Q: The target is the XisI protein from Bacteroidota, with this sequence: MDKITQYQQIILALLQEYAAIKKTLTPGITSQLLIDRENHHYQLLSIGWHNNRFTYTIAFHFDIIDGKIWIQQNNTDALIADELVEKGVSREDIVLGFVPEKAREYSGYGMG

The starting minibinder is: MTLEELLEKLEEEFEENGTVNIAEADEELAEFGFPNFNISQLAGSKEEKIEAMFRIVEVYIAEQ

The predicted pose of the binder on its target:
């Protein structure tokens, strides 16, 4: 199994796990798994009405770019980069996309 | 308040208390061009994450 396919499988399993958890937590809020397998864009979205408030939040957004996993968004308390490492992703293959490029050396992960 | 003033405020908070309120800092930074910045996702201990955030913000300020 090549590295990109391995990383895709890790991302999908992780997103499915969190989708199952979020589905049971808040009535009226659903999780949507938005997957582009060909271009490697993977999102988990929370959407819906609860207590007269509308939720529209990207919980996670991962991309695979040049064999590396980019974390573009994490709106949860989960230490998702650590979870990726625990599942076998090397730290240098994880990029925190929300950190400016010139400062990524201070993120503790890959440079992109 | 400027981003430089915010950085100084956070540095003083860290010096005085040994920590920073990460959720509050993330929200404050978002107002200055760091939407979706997430201090907790930086590597290391809580202290190391906060120190990394200071360096990241310093580099960003210097690039402006």

A: Every structure and binding effect discussed here is predicted by computation, not measured.

Q: What do the binder mutations Q41D and K46R do?

A: The variant comes out ahead in the prediction and becomes the incumbent. In the binder's loop, D41 keeps glutamine's hydrogen bonds to target N74 and the I80 backbone, trades the A78 backbone for that of A81, and gives up packing against N74, L79 and F98. A carboxylate plausibly suits these backbone amides at the start of a target helix. Binder N36 also gains a hydrogen bond to the target's Q72 backbone. Position 46 has no lasting contact either way, though its contribution is not isolated.

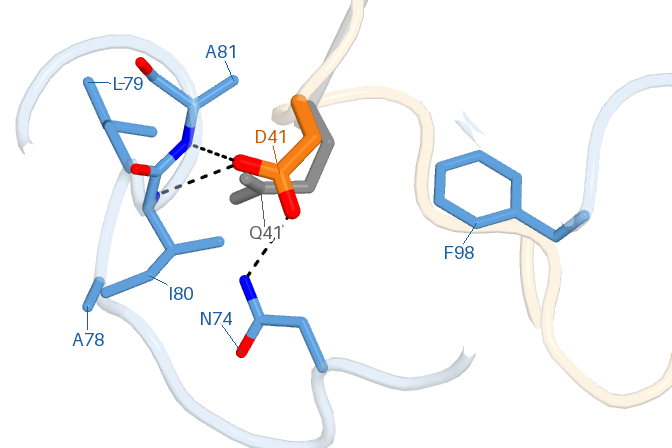
Q41D, with the old side chain gray, the new one orange, and target residues including N74, I80 and A81 blue. Only one of the repeated predictions is pictured each time, with dashes for its possible hydrogen bonds; some don't hold up in repeat predictions, and the text doesn't count them.

Q: What about L42Q, I56K and Y60W?

A: They fall far behind, with no reliable placement on the target. In the incumbent, L42 rests against target S107, while helix 3 sets I56 against target V99, A103 and Y106, and Y60 against target P100. Burying lysine's charge in that largely nonpolar patch is a likely cost.

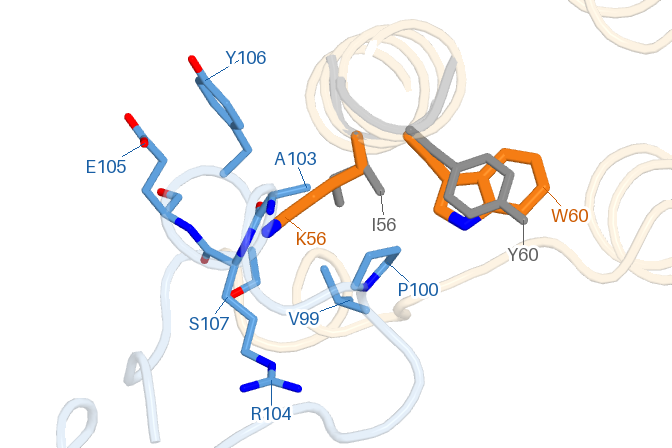
I56K and Y60W, overlaid on the earlier pose, near target V99, P100, A103 and Y106.

Q: And K49R, A52L and R55F, all in helix 3?

A: The prediction puts this variant far behind and cannot settle how it sits. Binder K49 and A52 only graze target L79 and Y106, respectively, while binder R55 lies against that tyrosine. Leucine may crowd the spot, or a rigid ring may replace flexible arginine poorly.

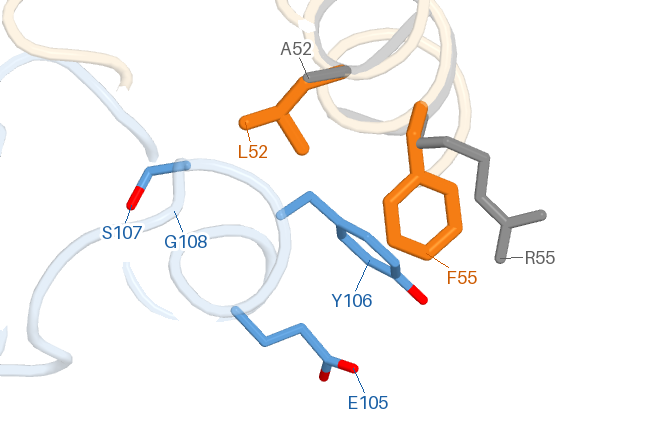
R55F and A52L, overlaid on the earlier pose, near target Y106 and S107.

Q: How do F34W, F37L and A52T fare?

A: They come out far behind, and the complex is uncertain. The incumbent's loop phenylalanines, F34 and F37, meet target P100 and F98, respectively. Aromatic rings fit well against proline and other rings, so resizing one and removing the other may spoil the fit. Threonine is also less comfortable than alanine in a helix.

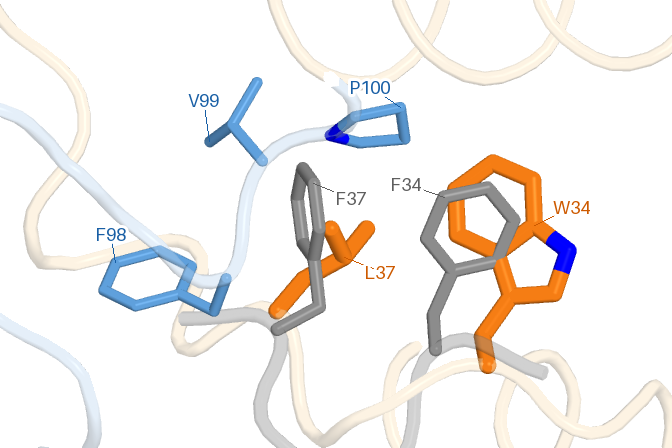
F37L and F34W beside target F98, V99 and P100.

Q: What happens with N36K, F37I and E63S?

A: This variant also lands far behind. K36 loses asparagine's hydrogen bonds to target Q73 and the Q72 backbone, and S63 loses glutamate's salt bridge to target K102. I37 still meets target F98, but binder F34 and Y60 both come away from target P100, suggesting a disturbance that spreads beyond the mutated sites.

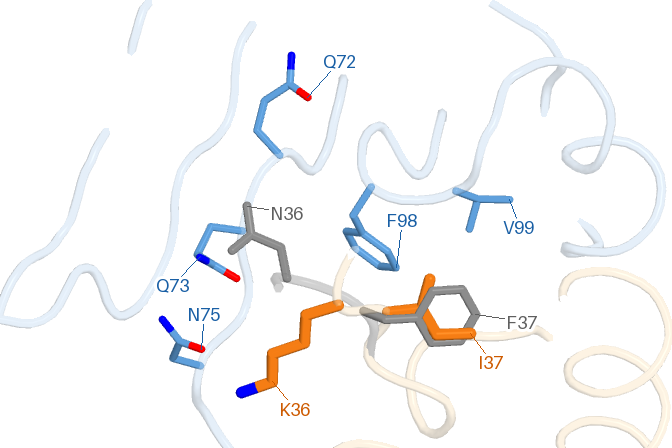
N36K and F37I near target Q72, Q73 and F98.

Q: What about L42I, A43L and E63Y?

A: They finish far behind, without a dependable pose. In the incumbent, L42 leans on target S107, and A43 forms a backbone-to-backbone hydrogen bond with that serine while nestling against target G108 and Y109. Different branching or extra bulk could disrupt so close an approach. E63Y also removes the charge that pairs with target K102.

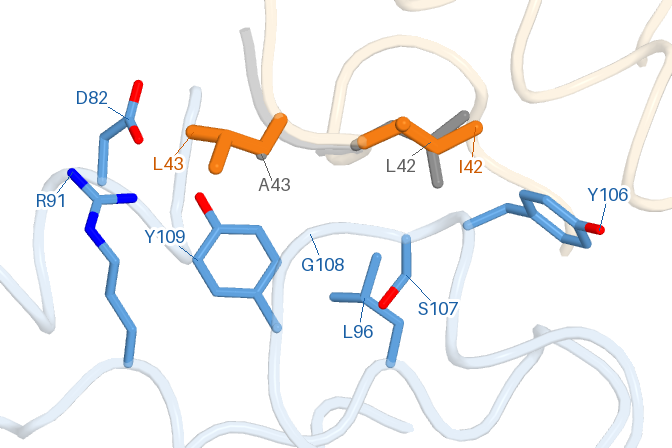
A43L and L42I near target S107, G108 and Y109.

Q: How about S40A, D41E and E63S?

A: This variant comes out ahead, and all three mutations carry forward. E41 keeps the hydrogen bonds to target N74 and the I80 and A81 backbones, and its longer chain adds packing against target L79, I80, L96 and F98. It seems to combine aspartate's charge with glutamine's reach, although it is not tested alone. Binder position 40 still just brushes target L79. S63 gives up the salt bridge to target K102, so that pairing appears dispensable.

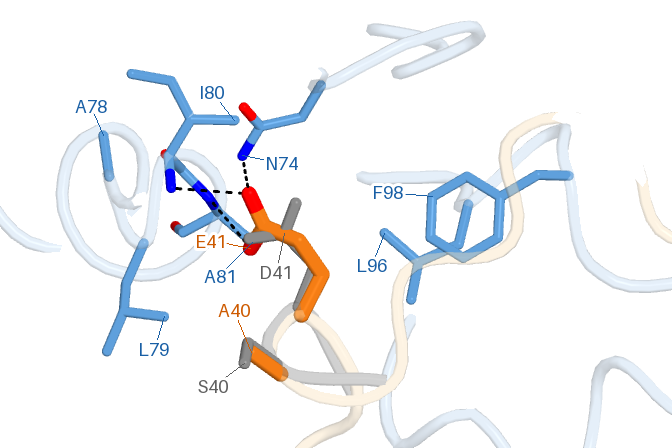
D41E and S40A with target N74, L79, I80, A81, L96 and F98.

Q: What do F34A, N36D and A40V do?

A: They drop far behind the new incumbent. A34 no longer reaches target P100, and D36 loses the hydrogen bond to target Q73. Binder F37 shifts from target F98 to P100, while binder I56 and V59 leave target Y106. V40 gains packing against target L79, as does binder A52 against target Y106, but these gains apparently cannot offset the rearrangement.

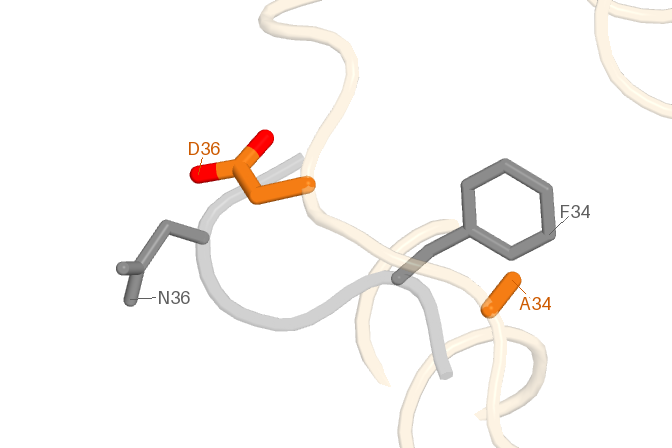
N36D and F34A, with the old binder overlaid on the new pose and no target residue close enough to draw.

Q: And F34W, N36S and A52M?

A: The variant comes out far behind, which the contacts do little to explain. W34 still lies against target P100, S36 keeps a hydrogen bond to target Q73 despite losing the packing there, and M52 only skims target Y106, S107 and G108.

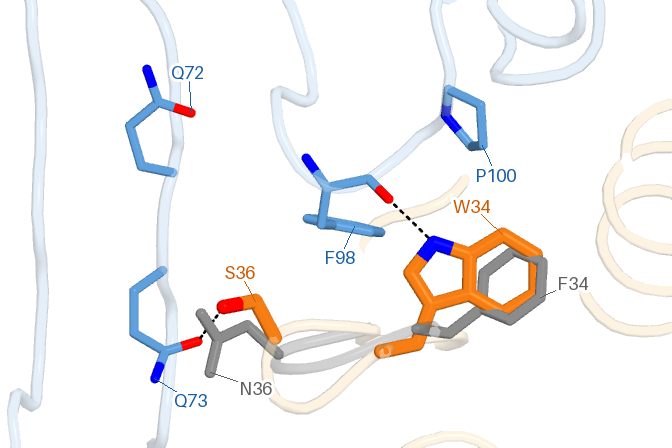
N36S and F34W near target Q73, F98 and P100.

Q: What comes of N21A, P35E and N36G?

A: The prediction places this variant ahead, making it the incumbent. Binder loop positions 21 and 35 have no persistent target contact before or after. G36 surrenders the hydrogen bond and packing with target Q73, leaving only glancing contact with Q73 and F98. Contacts therefore do not explain the gain; replacing proline and introducing glycine may let the loop adopt a less strained shape.

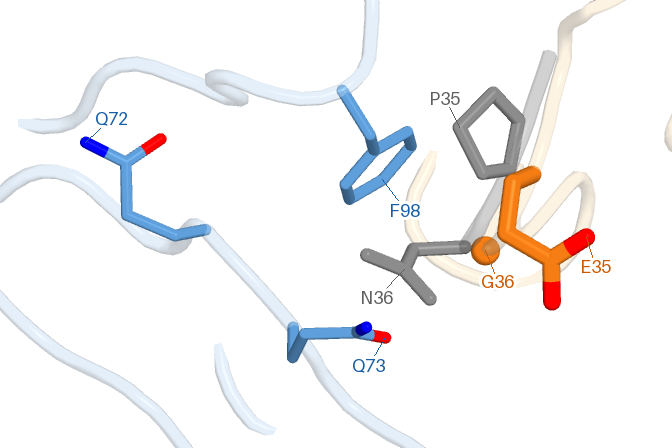
N36G and P35E near target Q72, Q73 and F98.

Q: What about F37D, K49P and S63Q?

A: They come out far behind, with no trustworthy arrangement of the complex. The incumbent's F37 now covers target F98 and V99, a nonpolar surface that offers aspartate little in return for shedding water. Binder positions 49 and 63 make only faint contacts in the incumbent, but proline at 49 could distort helix 3.

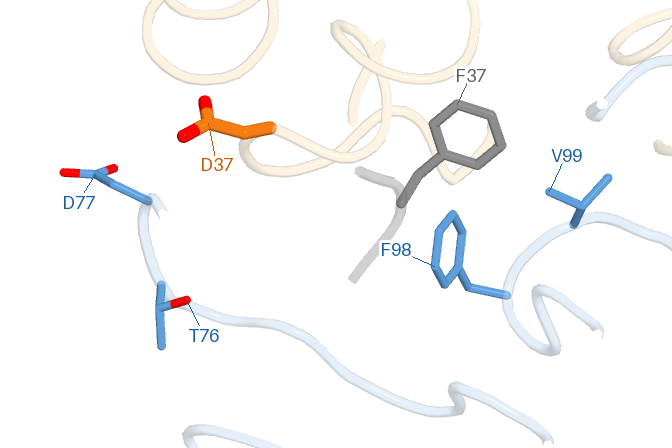
F37D, overlaid on the earlier pose, near target F98 and V99.

Q: How do E41G and L42S compare?

A: They trail far behind, leaving the binder's position unresolved. Glycine removes the entire side chain that bonds to target N74 and the I80 and A81 backbones, while serine removes most of the bulk that meets target S107. Together they probably deprive the loop of its anchor.

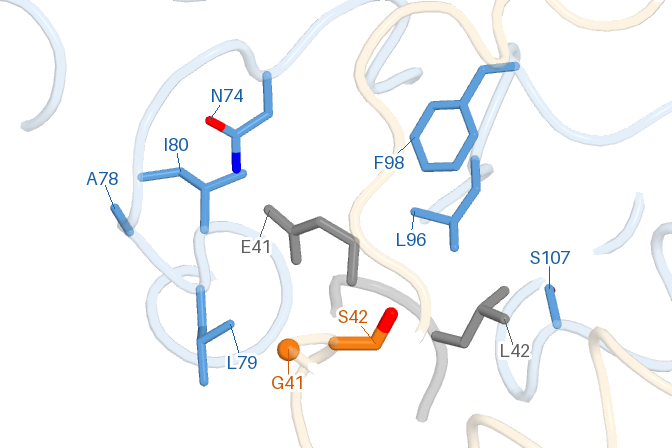
E41G and L42S, overlaid on the earlier pose, near target N74, I80 and S107.

Q: And F37N, A40I and E41W?

A: This variant is far behind too, and no convincing pose emerges. Tryptophan cannot reproduce glutamate's hydrogen bonds and may be too large for its site. N37 would offer a polar amide to target F98 and V99, while binder I40 adds bulk near target L79.

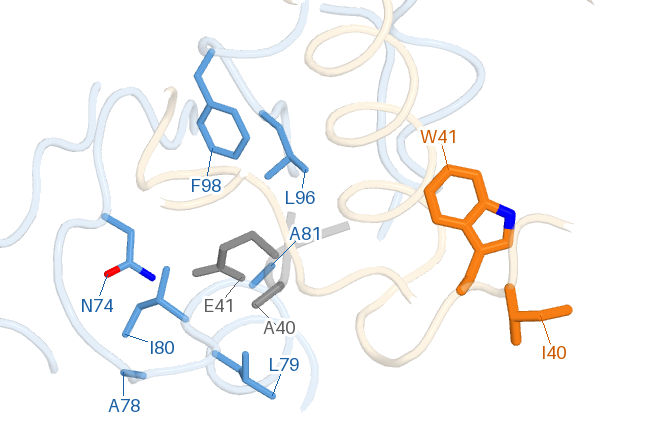
E41W and A40I, overlaid on the earlier pose, near target N74, L79, I80 and A81.

Q: What happens with G36N, R46D and E51D?

A: The variant comes out behind. N36 recovers its hydrogen bond and packing with target Q73, while binder positions 46 and 51 still lack sustained contact. This fits the idea that glycine's freedom matters more than that bond, but the new aspartates could instead be destabilizing helix 3.

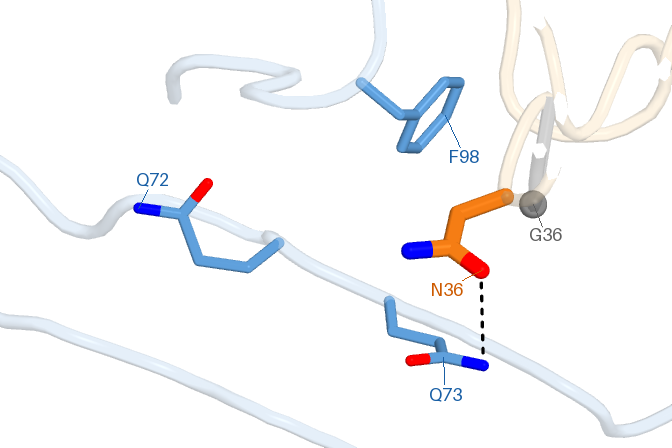
G36N beside target Q72, Q73 and F98.

Q: How about F37L, N38V and A43Q?

A: The prediction leaves them far behind. L37 retains target F98 but loses V99. V38 rests against target N74 and F98, yet cannot make asparagine's hydrogen bond to the N74 backbone. Q43 preserves alanine's contacts with target S107, G108 and Y109, so the losses at 37 and 38 are the likelier causes.

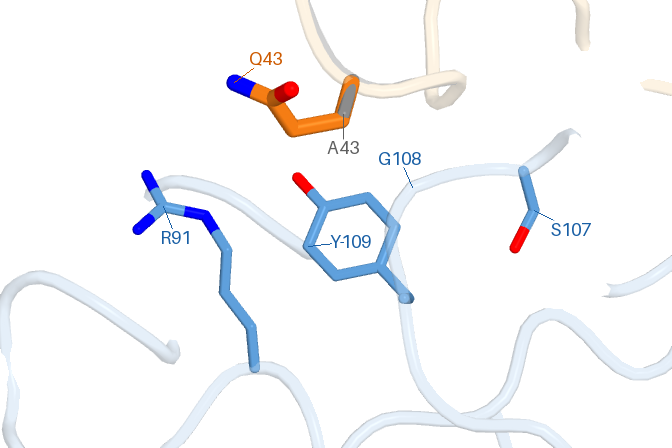
A43Q with target R91, S107, G108 and Y109.

Q: What do N38E, K49Y and R55K do?

A: They fall far behind, with the docking uncertain. Glutamate lacks the amide donor that binder N38 offers the target's N74 backbone. Binder R55 both hydrogen-bonds to and lies against target Y106, which lysine may do less well without arginine's flat guanidinium group. K49Y also adds a bulky ring near target L79.

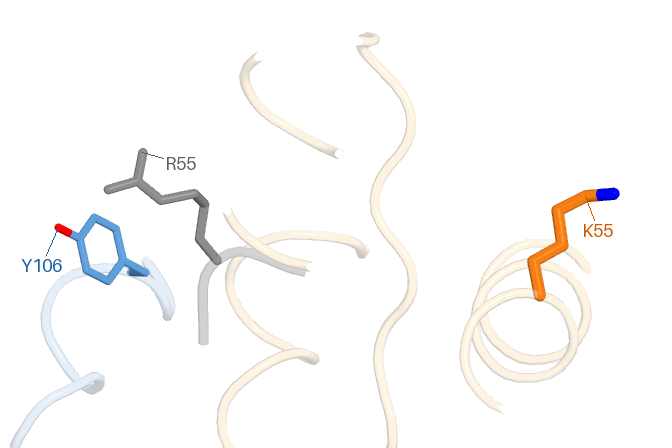
R55K, overlaid on the earlier pose, beside target Y106.

Q: And F34L, F37D and L42M?

A: This variant comes out far behind and cannot be placed reliably. Aspartate again replaces the ring that covers target F98 and V99, making it a reasonable suspect. However, the side chains meeting target P100 and S107 change too, so the cause is not isolated.

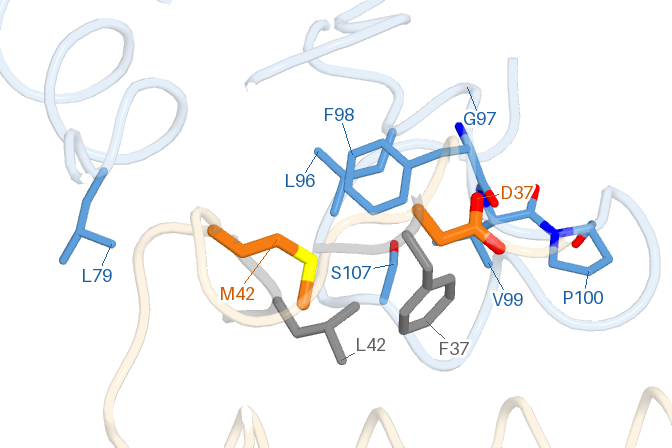
L42M and F37D, overlaid on the earlier pose, near target F98, V99 and S107.

Q: Which design is best overall?

A: It is the incumbent carrying N21A, P35E, N36G, S40A, Q41E, K46R and E63S. It comes out far ahead of the start in the prediction, with a confidently modelled interface: MTLEELLEKLEEEFEENGTVAIAEADEELAEFGFEGFNIAELAGSREEKIEAMFRIVEVYIASQ

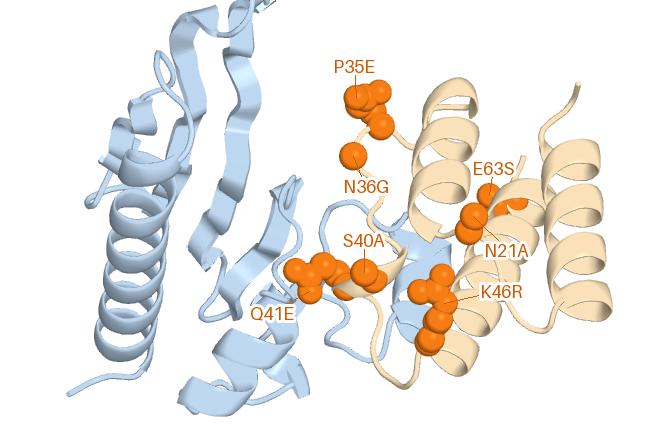
The final complex, with the target pale blue, the binder pale orange and side chains that differ from the start as orange spheres.

Q: What does this target want from a binder?

A: The predictions favor glutamate at binder position 41, bonding to target N74 and the I80 and A81 backbones while packing against L79, I80 and F98. Around it, the favored loop keeps F34 on target P100, F37 on target F98 and V99, N38 bonded to the target's N74 backbone, and L42 and A43 along target S107 to Y109. Helix 3 supplies R55 for target Y106 and hydrophobic I56, V59 and Y60 for the target surface from V99 to Y106.

The best design has glycine at 36 and does without the hydrogen bond to target Q73 or the salt bridge to target K102. The predictions disfavor variants that replace either loop phenylalanine or N38, put charge on the nonpolar patch, enlarge A52, or place glycine or tryptophan at 41. Because the mutations come in groups, each single-position preference remains an inference.